# Fitting a nanobody to the helices of an ESAT-6-like protein

The target is an ESAT-6-like protein from the bacterium Amedibacillus dolichus. The site is a mostly helical surface, where a hydrophobic strip runs beside several acidic side chains and an arginine.

Target sequence: MIIQVEPQKLEQGALRIEQQSSLYEKSYQRLLQNVEAMQKGWQGKDNQAFTAQIEGFRKDFIQMHDLMLEYAAFLRLGANLYRKTQEERTMQARRLAN

Starting nanobody: QVQLVETGGGLVQAGGSLRLSCAASGNTLSNFALGWFRQAPGKQRELVAAIGSNIPTLYADSVKGRFTISRDNTKGSVYLQMNSLKPEDTAVYYCAAEGTRGPGDYKMYWGRGTQVTVSS

A model of the two together, with the target as the first chain:
């Protein structure tokens, strides 16, 4: 099977992942704010275990966000495999026009 | 700031092997995609291999099956094992690292390059 890859599609995919990572960050920040507000409603019981669990979730969300950004960078870097030089593109255009 | 330093280049006979290394000072590069580019005299710089943190890899067709990219995230290092070298592999090899912080907010860092010469 021959797979045809255009560098612009890889760059578009990277941009989409970057956009989704921003939405993901906003969403988990809002979730954590809601959980913290619910925690303040508890009757003063020591919440050290609960606080540790919340910090564990925060760490996992941050790690996933970073992974999304790294994968977007990988796609942008990989687009270079399929990019032709300006000179090669000019030579191809002249050949087709003749 | 990220400063990349390549090592391991040199002169080798056709059919031989070399292993390139690249490290960043004071940075593990854990959030970066890493790669190797090369530039032969009079030619454009081209991507040879790329690697992400979870082991997705890409190779130029001209090196697939002969070259292997790898990384050590604890050291912030990336490697290129080059086997079955050919004279057409002669080039300056550059380490590259790319990071993205948000939509359209990305930056690429380059090493100074290391010469690889493959004699026939």
């Amino acid at each position: 099977m021959i797979i045809q890859v255009e560098p612009q599609k890889l760059e578009q995919g990277a941009l989409r992942i970057e956009q989704q990572s921003s939405l993901y960050e906003k969403s988990y920040q809002r979730l954590l704010q809601n959980v913290e507000a619910m925690q303040k409603g508890w009757q003063g019981k020591d919440n050290q275990a609960f606080t540790a669990q919340i910090e564990g979730f925060r760490k996992d969300f941050i790690q996933m966000h970073d992974l999304m950004l790294e994968y977007a960078a990988f796609l942008r870097l990989g687009a270079n495999l399929y990019r032709k030089t300006q000179e090669e593109r000019t030579m191809q255009a002249r050949r087709l026009a003749n | 700031q990220v400063q990349l330093v390549e090592t391991g280049g040199g002169l080798v006979q056709a059919g031989g092997s070399l292993r390139l290394s690249c490290a960043a000072s004071g940075n593990t590069l854990s959030n970066f995609a890493l790669g190797w580019f090369r530039q032969a005299p009079g030619k454009q710089r081209e991507l040879v291999a790329a690697i992400g943190s979870n082991i997705p890899t890409l190779y130029a067709d001209s090196v697939k099956g002969r070259f292997t990219i790898s990384r050590d995230n604890t050291k912030g290092s990336v490697y290129l094992q080059m086997n079955s070298l050919k004279p057409e592999d002669t080039a300056v090899y550059y380490c590259a690292a790319e990071g993205t912080r948000g939509p359209g907010d990305y930056k690429m860092y380059w090493g100074r390059g290391t010469q690889v010469t493959v004699s026939s």

Residues are numbered sequentially along each chain, not by an antibody scheme. At the start, the nanobody's Ala33, Phe37, Leu47, Ala50 and Leu58 cover the strip around target Phe74, Leu77 and Leu81. Among its binding loops, CDR1 meets target Asp66, CDR2 hydrogen-bonds to Glu70, and CDR3 reaches Glu18, Gln19 and Arg76.

All structures and binding outcomes here are computational estimates, and none has been measured. Each mutant carries a pair of script-chosen replacements and is compared with the baseline, the best design so far.

## CDR3 and the neighbouring loops

The first mutant, T100I with G102P, scores far below the baseline. Binder Thr100 originally rests against target Glu18, while Gly102 grazes Glu18 and Leu69. The mutant cannot be placed reliably, so its contacts are unknown. Proline may restrict a loop that needs flexibility, but the isoleucine could also be responsible.

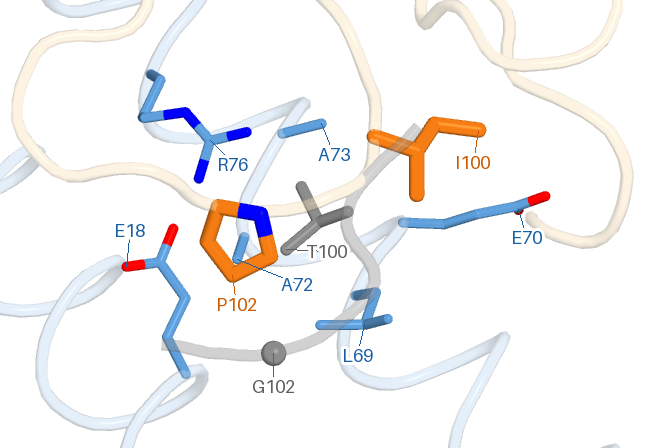
T100I and G102P near target Glu18, Leu69 and Arg76, with old side chains in gray, new ones in orange and target residues in blue. The close-ups each come from a single predicted structure, whose polar contacts are dashed; the text counts only contacts that most of the models share.

F32K with G102H leaves predicted affinity about the same. Binder position 32 still only brushes target Glu70, and His102 brushes Glu18. Both appear peripheral enough to accept these replacements, and extra packing elsewhere, including binder Met108 against target Leu77, brings no net gain. The baseline stays.

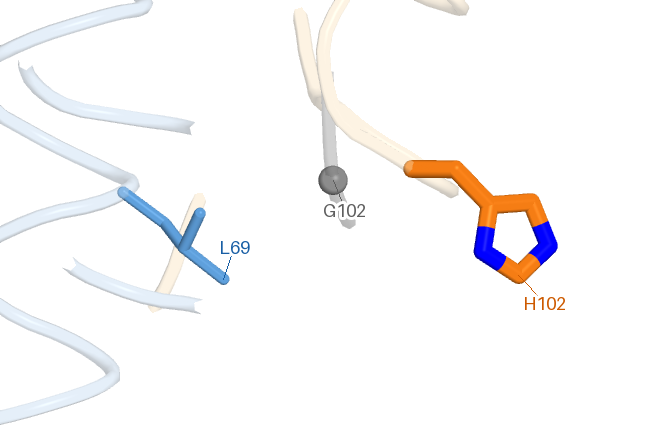
G102H beside target Leu69.

With G35M and Y59E, the nanobody is predicted to bind more weakly. Binder Met35 packs against target Leu77, which glycine hardly reached, while position 59 loses its faint contact with target Leu81. The nanobody shifts, and its Ala33 leaves target Ala73 and Phe74 as its Phe37 leaves Leu77. The added bulk may displace neighbours that already fit.

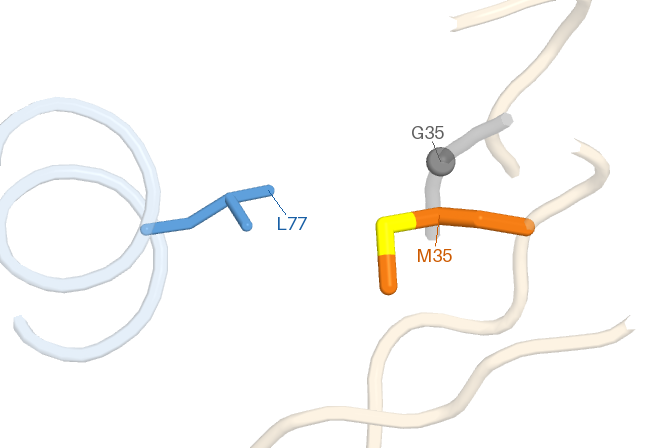
G35M beside target Leu77.

Combining I51N and P103K makes predicted affinity fall sharply. In the baseline, binder Ile51 skims target Phe74 and Pro103 lies against Glu18 and Gln19. A lysine near a glutamate looks attractive, but no dependable pose emerges to show a pairing. Making position 51 polar might also disturb the base of CDR2.

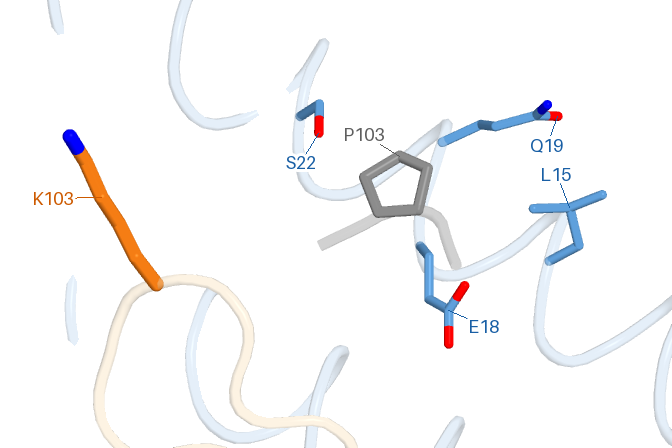
P103K laid onto the baseline pose, with target Leu15, Glu18, Gln19 and Ser22.

## Around target Glu18 and Glu70

The mutant carrying G52A and T100S is predicted to bind more tightly and becomes the baseline. Binder Ala52 sets its methyl group against target Glu70 and Phe74, where glycine made little contact. Ser100 trades threonine's packing against target Glu18 for a hydrogen bond to it, and also rests on Leu69. Filling a small gap and positioning a hydroxyl beside a carboxylate are both plausible gains, though their contributions cannot be separated.

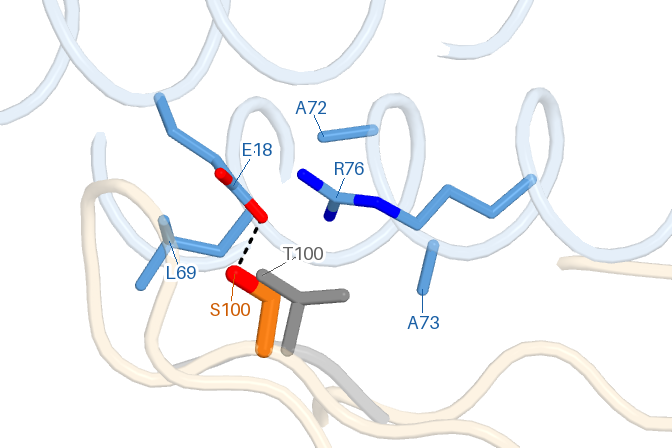
T100S among target Glu18, Leu69, Ala73 and Arg76.

S30I plus S53L scores level with the baseline and is not kept. Binder position 30 has no lasting target contact in either form. Leu53 loses serine's side-chain hydrogen bond to target Glu70 but keeps the backbone one, suggesting that the hydroxyl is dispensable. Binder Met108 again picks up target Leu77.

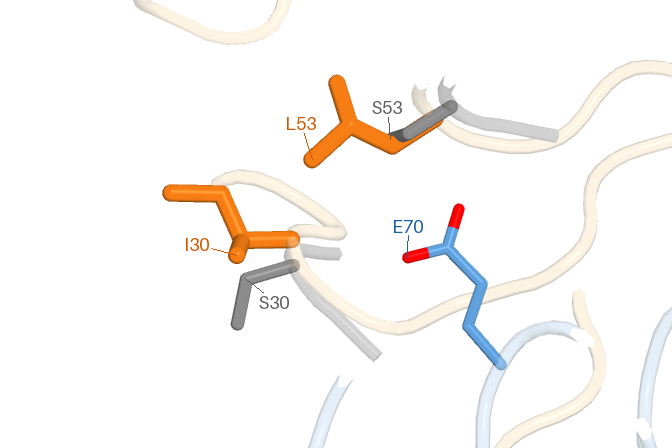
S53L and S30I, shown with target Glu70.

Together, S53N and S100F are predicted to destabilize the complex severely. The baseline's Ser53 and Ser100 hydrogen-bond to target Glu70 and Glu18, respectively, whereas the mutant has no trustworthy pose. Phenylalanine's side chain cannot supply such a bond, which may be part of the cost.

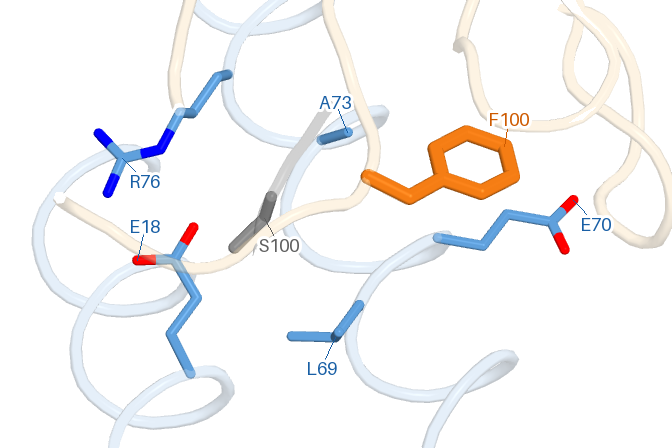
S100F with target Glu18, Leu69, Glu70 and Arg76.

When S100F is paired with F32H instead, the mutant underperforms in silico. Binder His32 remains at the fringe of target Glu70. Phe100 lies against target Glu18 and Leu69 without the hydrogen bond, and binder Pro103 loses its hold on Glu18 and Gln19. The ring may push the loop out of place, and a new salt bridge from binder Glu98 to target Arg76 does not make up the loss.

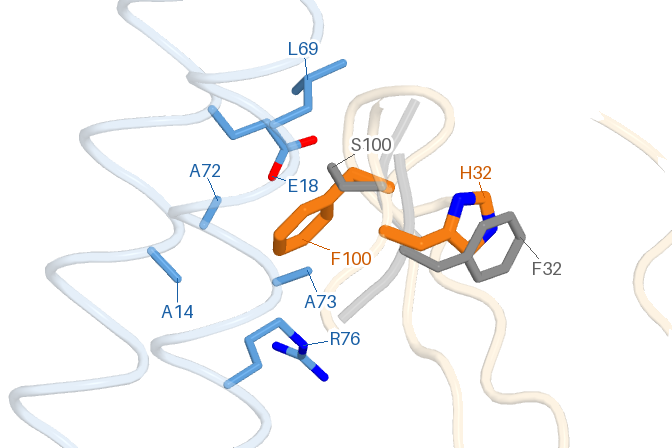
S100F and F32H, shown with target Glu18, Leu69 and Arg76.

## The middle of the site, from Ala73 to Leu77

Predicted affinity rises with S30I and G99K, and both are carried into the new baseline. Neither new residue touches the target steadily, although the old Gly99 grazed target Ala73. Elsewhere, binder Glu98 gains a salt bridge to target Arg76, and Met108 settles against Leu77. Replacing glycine may steady CDR3, but both contacts have also appeared in mutants that did not improve, so they do not fully explain the result.

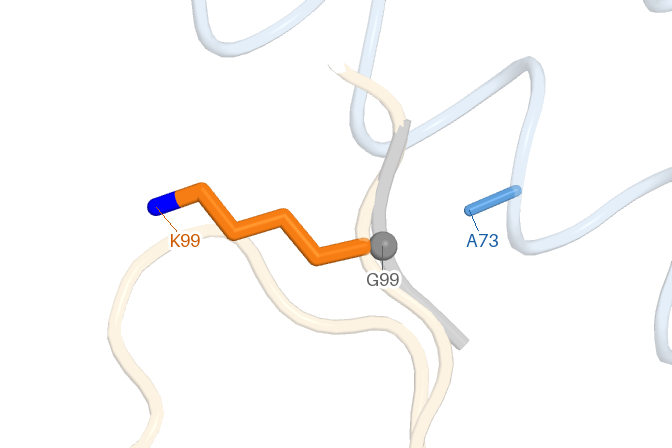
G99K beside target Ala73.

A52L with G102R is predicted to bind much more weakly. Binder Leu52 keeps alanine's contacts with target Glu70 and Phe74 and adds Tyr71, but binder Ile55 comes away from Phe74. Arg102 only skims target Glu18 and forms no salt bridge. One reading is that leucine crowds a space suited to a methyl group.

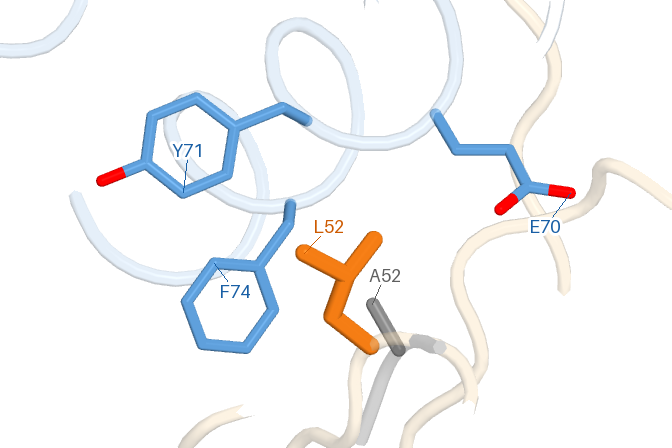
A52L with target Glu70, Tyr71 and Phe74.

The L34Y and A50L mutant scores below the baseline. Binder position 34 stays marginal to target Leu77, while Leu50 reaches Leu77 as well as the Phe74 that alanine touched. Meanwhile, binder Phe37, Leu47 and Leu58 lose contact with target Leu77, Asn80 and Leu81, respectively. Added bulk seems to come at the expense of the surrounding packing.

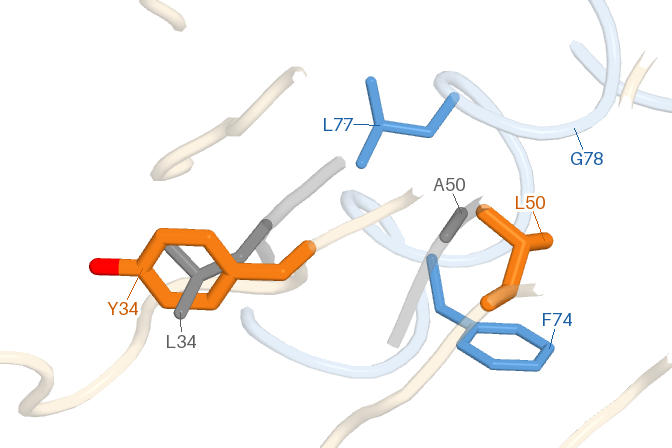
A50L and L34Y, shown with target Phe74, Leu77 and Gly78.

## CDR3 and the aromatic patch under CDR2

Y59F and P103V make no appreciable difference to predicted binding, so the baseline stands. Binder Phe59 is as marginal to target Leu81 as tyrosine was, and Val103 reproduces proline's packing against target Glu18 and Gln19. A compact nonpolar side chain appears to be enough there.

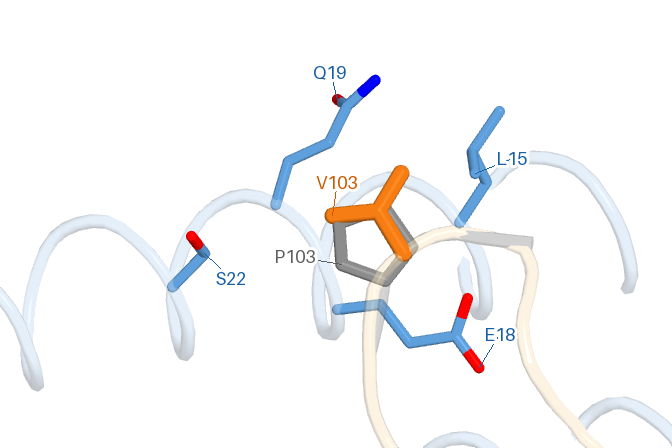
P103V with target Leu15, Glu18, Gln19 and Ser22.

A52V combined with I55V underperforms by a wide margin in silico. Binder Val52 adds target Tyr71 to its contacts, as leucine did, while the shortened Val55 no longer holds Tyr71 or Phe74. Both enlargements of position 52 thus coincide with lost packing at 55, though here the trimming of Ile55 could itself be the cause.

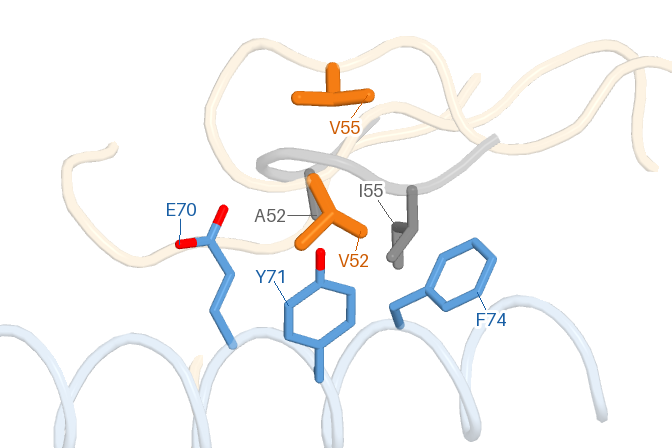
A52V and I55V with target Glu70, Tyr71 and Phe74.

Introducing P56I and S100A lowers predicted affinity. Binder Ile56 covers target Tyr71 and Phe74, where proline made only a glancing contact with Phe74, but Ile55 loses both rings. Ala100 fits against target Glu18 and Leu69 without serine's hydrogen bond, and binder Glu98 loses its salt bridge to Arg76. Small size alone may not be enough at position 100.

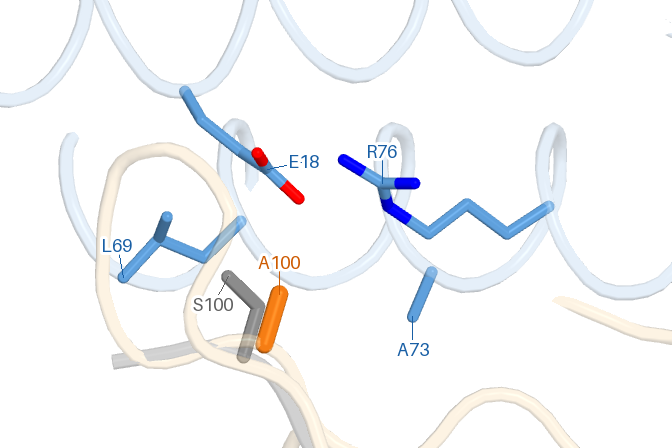
S100A with target Glu18, Leu69, Ala73 and Arg76.

G35T with R101K scores far below the baseline. Binder Gly35 and Arg101 make only faint contact with target Leu77 and Leu69, respectively, and the mutant gives no reliable pose, so contacts cannot explain the drop. Taken with G35M, it suggests that position 35 has little room for a side chain.

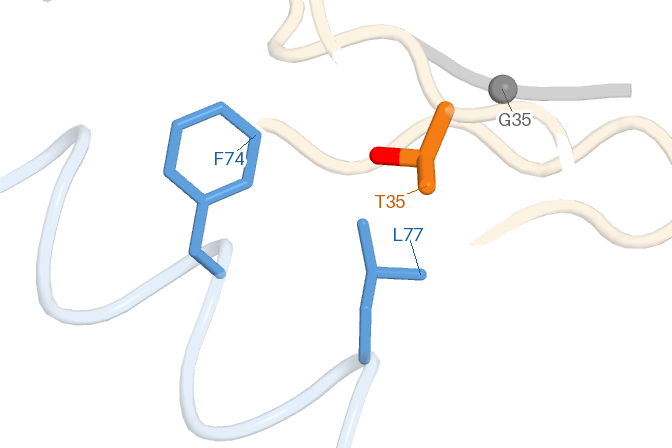
G35T near target Phe74 and Leu77.

## The flanks and charged residues of the site

The pair L58S and P103T is predicted to destabilize the complex. Binder Ser58 keeps target Phe74 but loses Leu81, and Thr103 keeps target Gln19 but loses Glu18. Both replacements put a polar group where a nonpolar one was packing, which probably outweighs a new hydrogen bond from binder Asp61 to target Gln4.

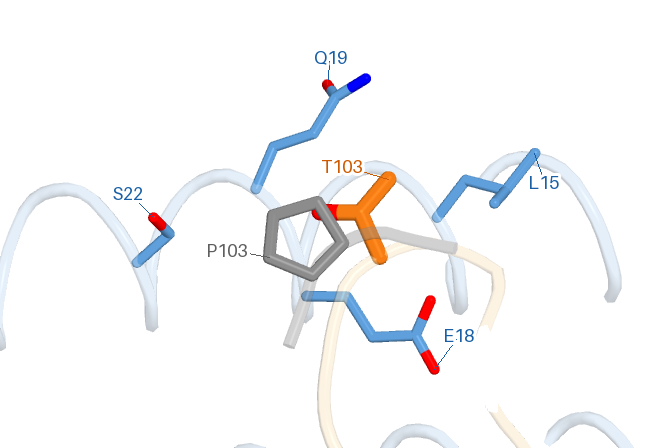
P103T with target Leu15, Glu18, Gln19 and Ser22.

With S53R and E98T, predicted binding weakens. Binder Arg53 replaces serine's side-chain hydrogen bond to target Glu70 with a salt bridge and reaches Leu67, but loses the backbone bond to Tyr71. Thr98 stays on target Ala73 while giving up both packing and charge pairing with Arg76. The new salt bridge apparently does not repay these losses.

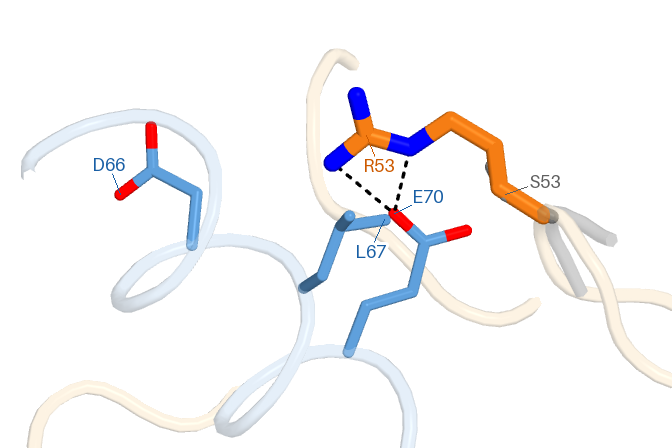
S53R with target Asp66, Leu67 and Glu70.

S100L and Y106E send predicted affinity steeply down. The pose shifts, with binder Leu100 leaving target Glu18 and Leu69 for Glu70. Glu106 might be expected to pair with target Arg76, where tyrosine packed, yet it makes no lasting contact. Opposite charges help only if the loop can bring them together.

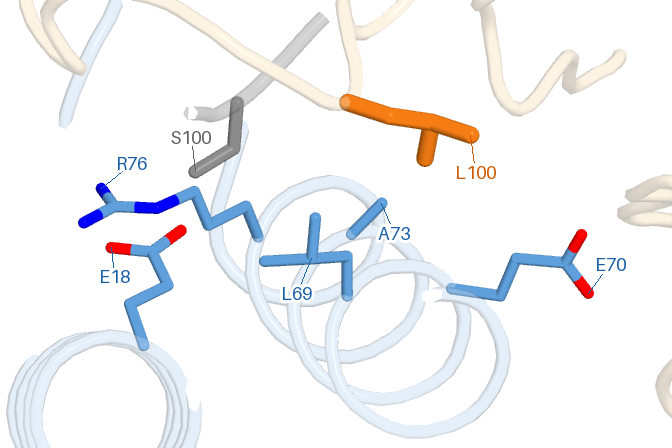
S100L with target Glu18, Leu69, Glu70 and Arg76.

## The whole interface

The best design carries S30I, G52A, G99K and T100S. It is predicted to bind far more tightly than the starting nanobody, with moderate confidence in the modelled interface.

Final nanobody: QVQLVETGGGLVQAGGSLRLSCAASGNTLINFALGWFRQAPGKQRELVAAIASNIPTLYADSVKGRFTISRDNTKGSVYLQMNSLKPEDTAVYYCAAEKSRGPGDYKMYWGRGTQVTVSS

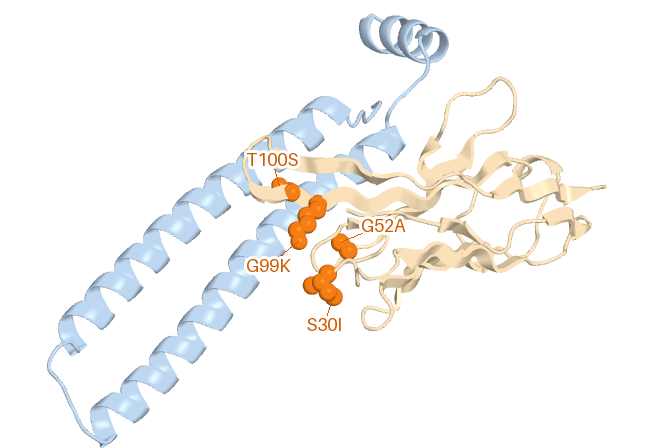
The final complex, with the target in pale blue, the binder in pale orange and side chains that differ from the start as orange spheres.

Because the replacements came in pairs, preferences at single positions are inferences. Over the target's Tyr71, Phe74, Leu77 and Leu81, the predictions favor a close fit between small and large nonpolar residues. On the binder, that means glycine at 35 and alanine at 33, 50 and 52, with Phe37, Leu47, Ile55, Leu58 and Met108 supplying the bulk.

For the target's charged residues, they favor well-placed partners: a small hydroxyl at binder position 100 and the Gly104 backbone for Glu18, the backbone at 53 for Glu70, and Glu98 with Tyr106 for Arg76. Proline or valine suits binder position 103, and Lys99 may help indirectly.

The predictions argue against enlarging binder positions 35, 50 or 52 further, putting a nonpolar side chain at 100, shortening Ile55 or Leu58, and giving up the partners of target Arg76. On this surface, they favor small adjustments that add a contact while leaving the neighbouring ones in place.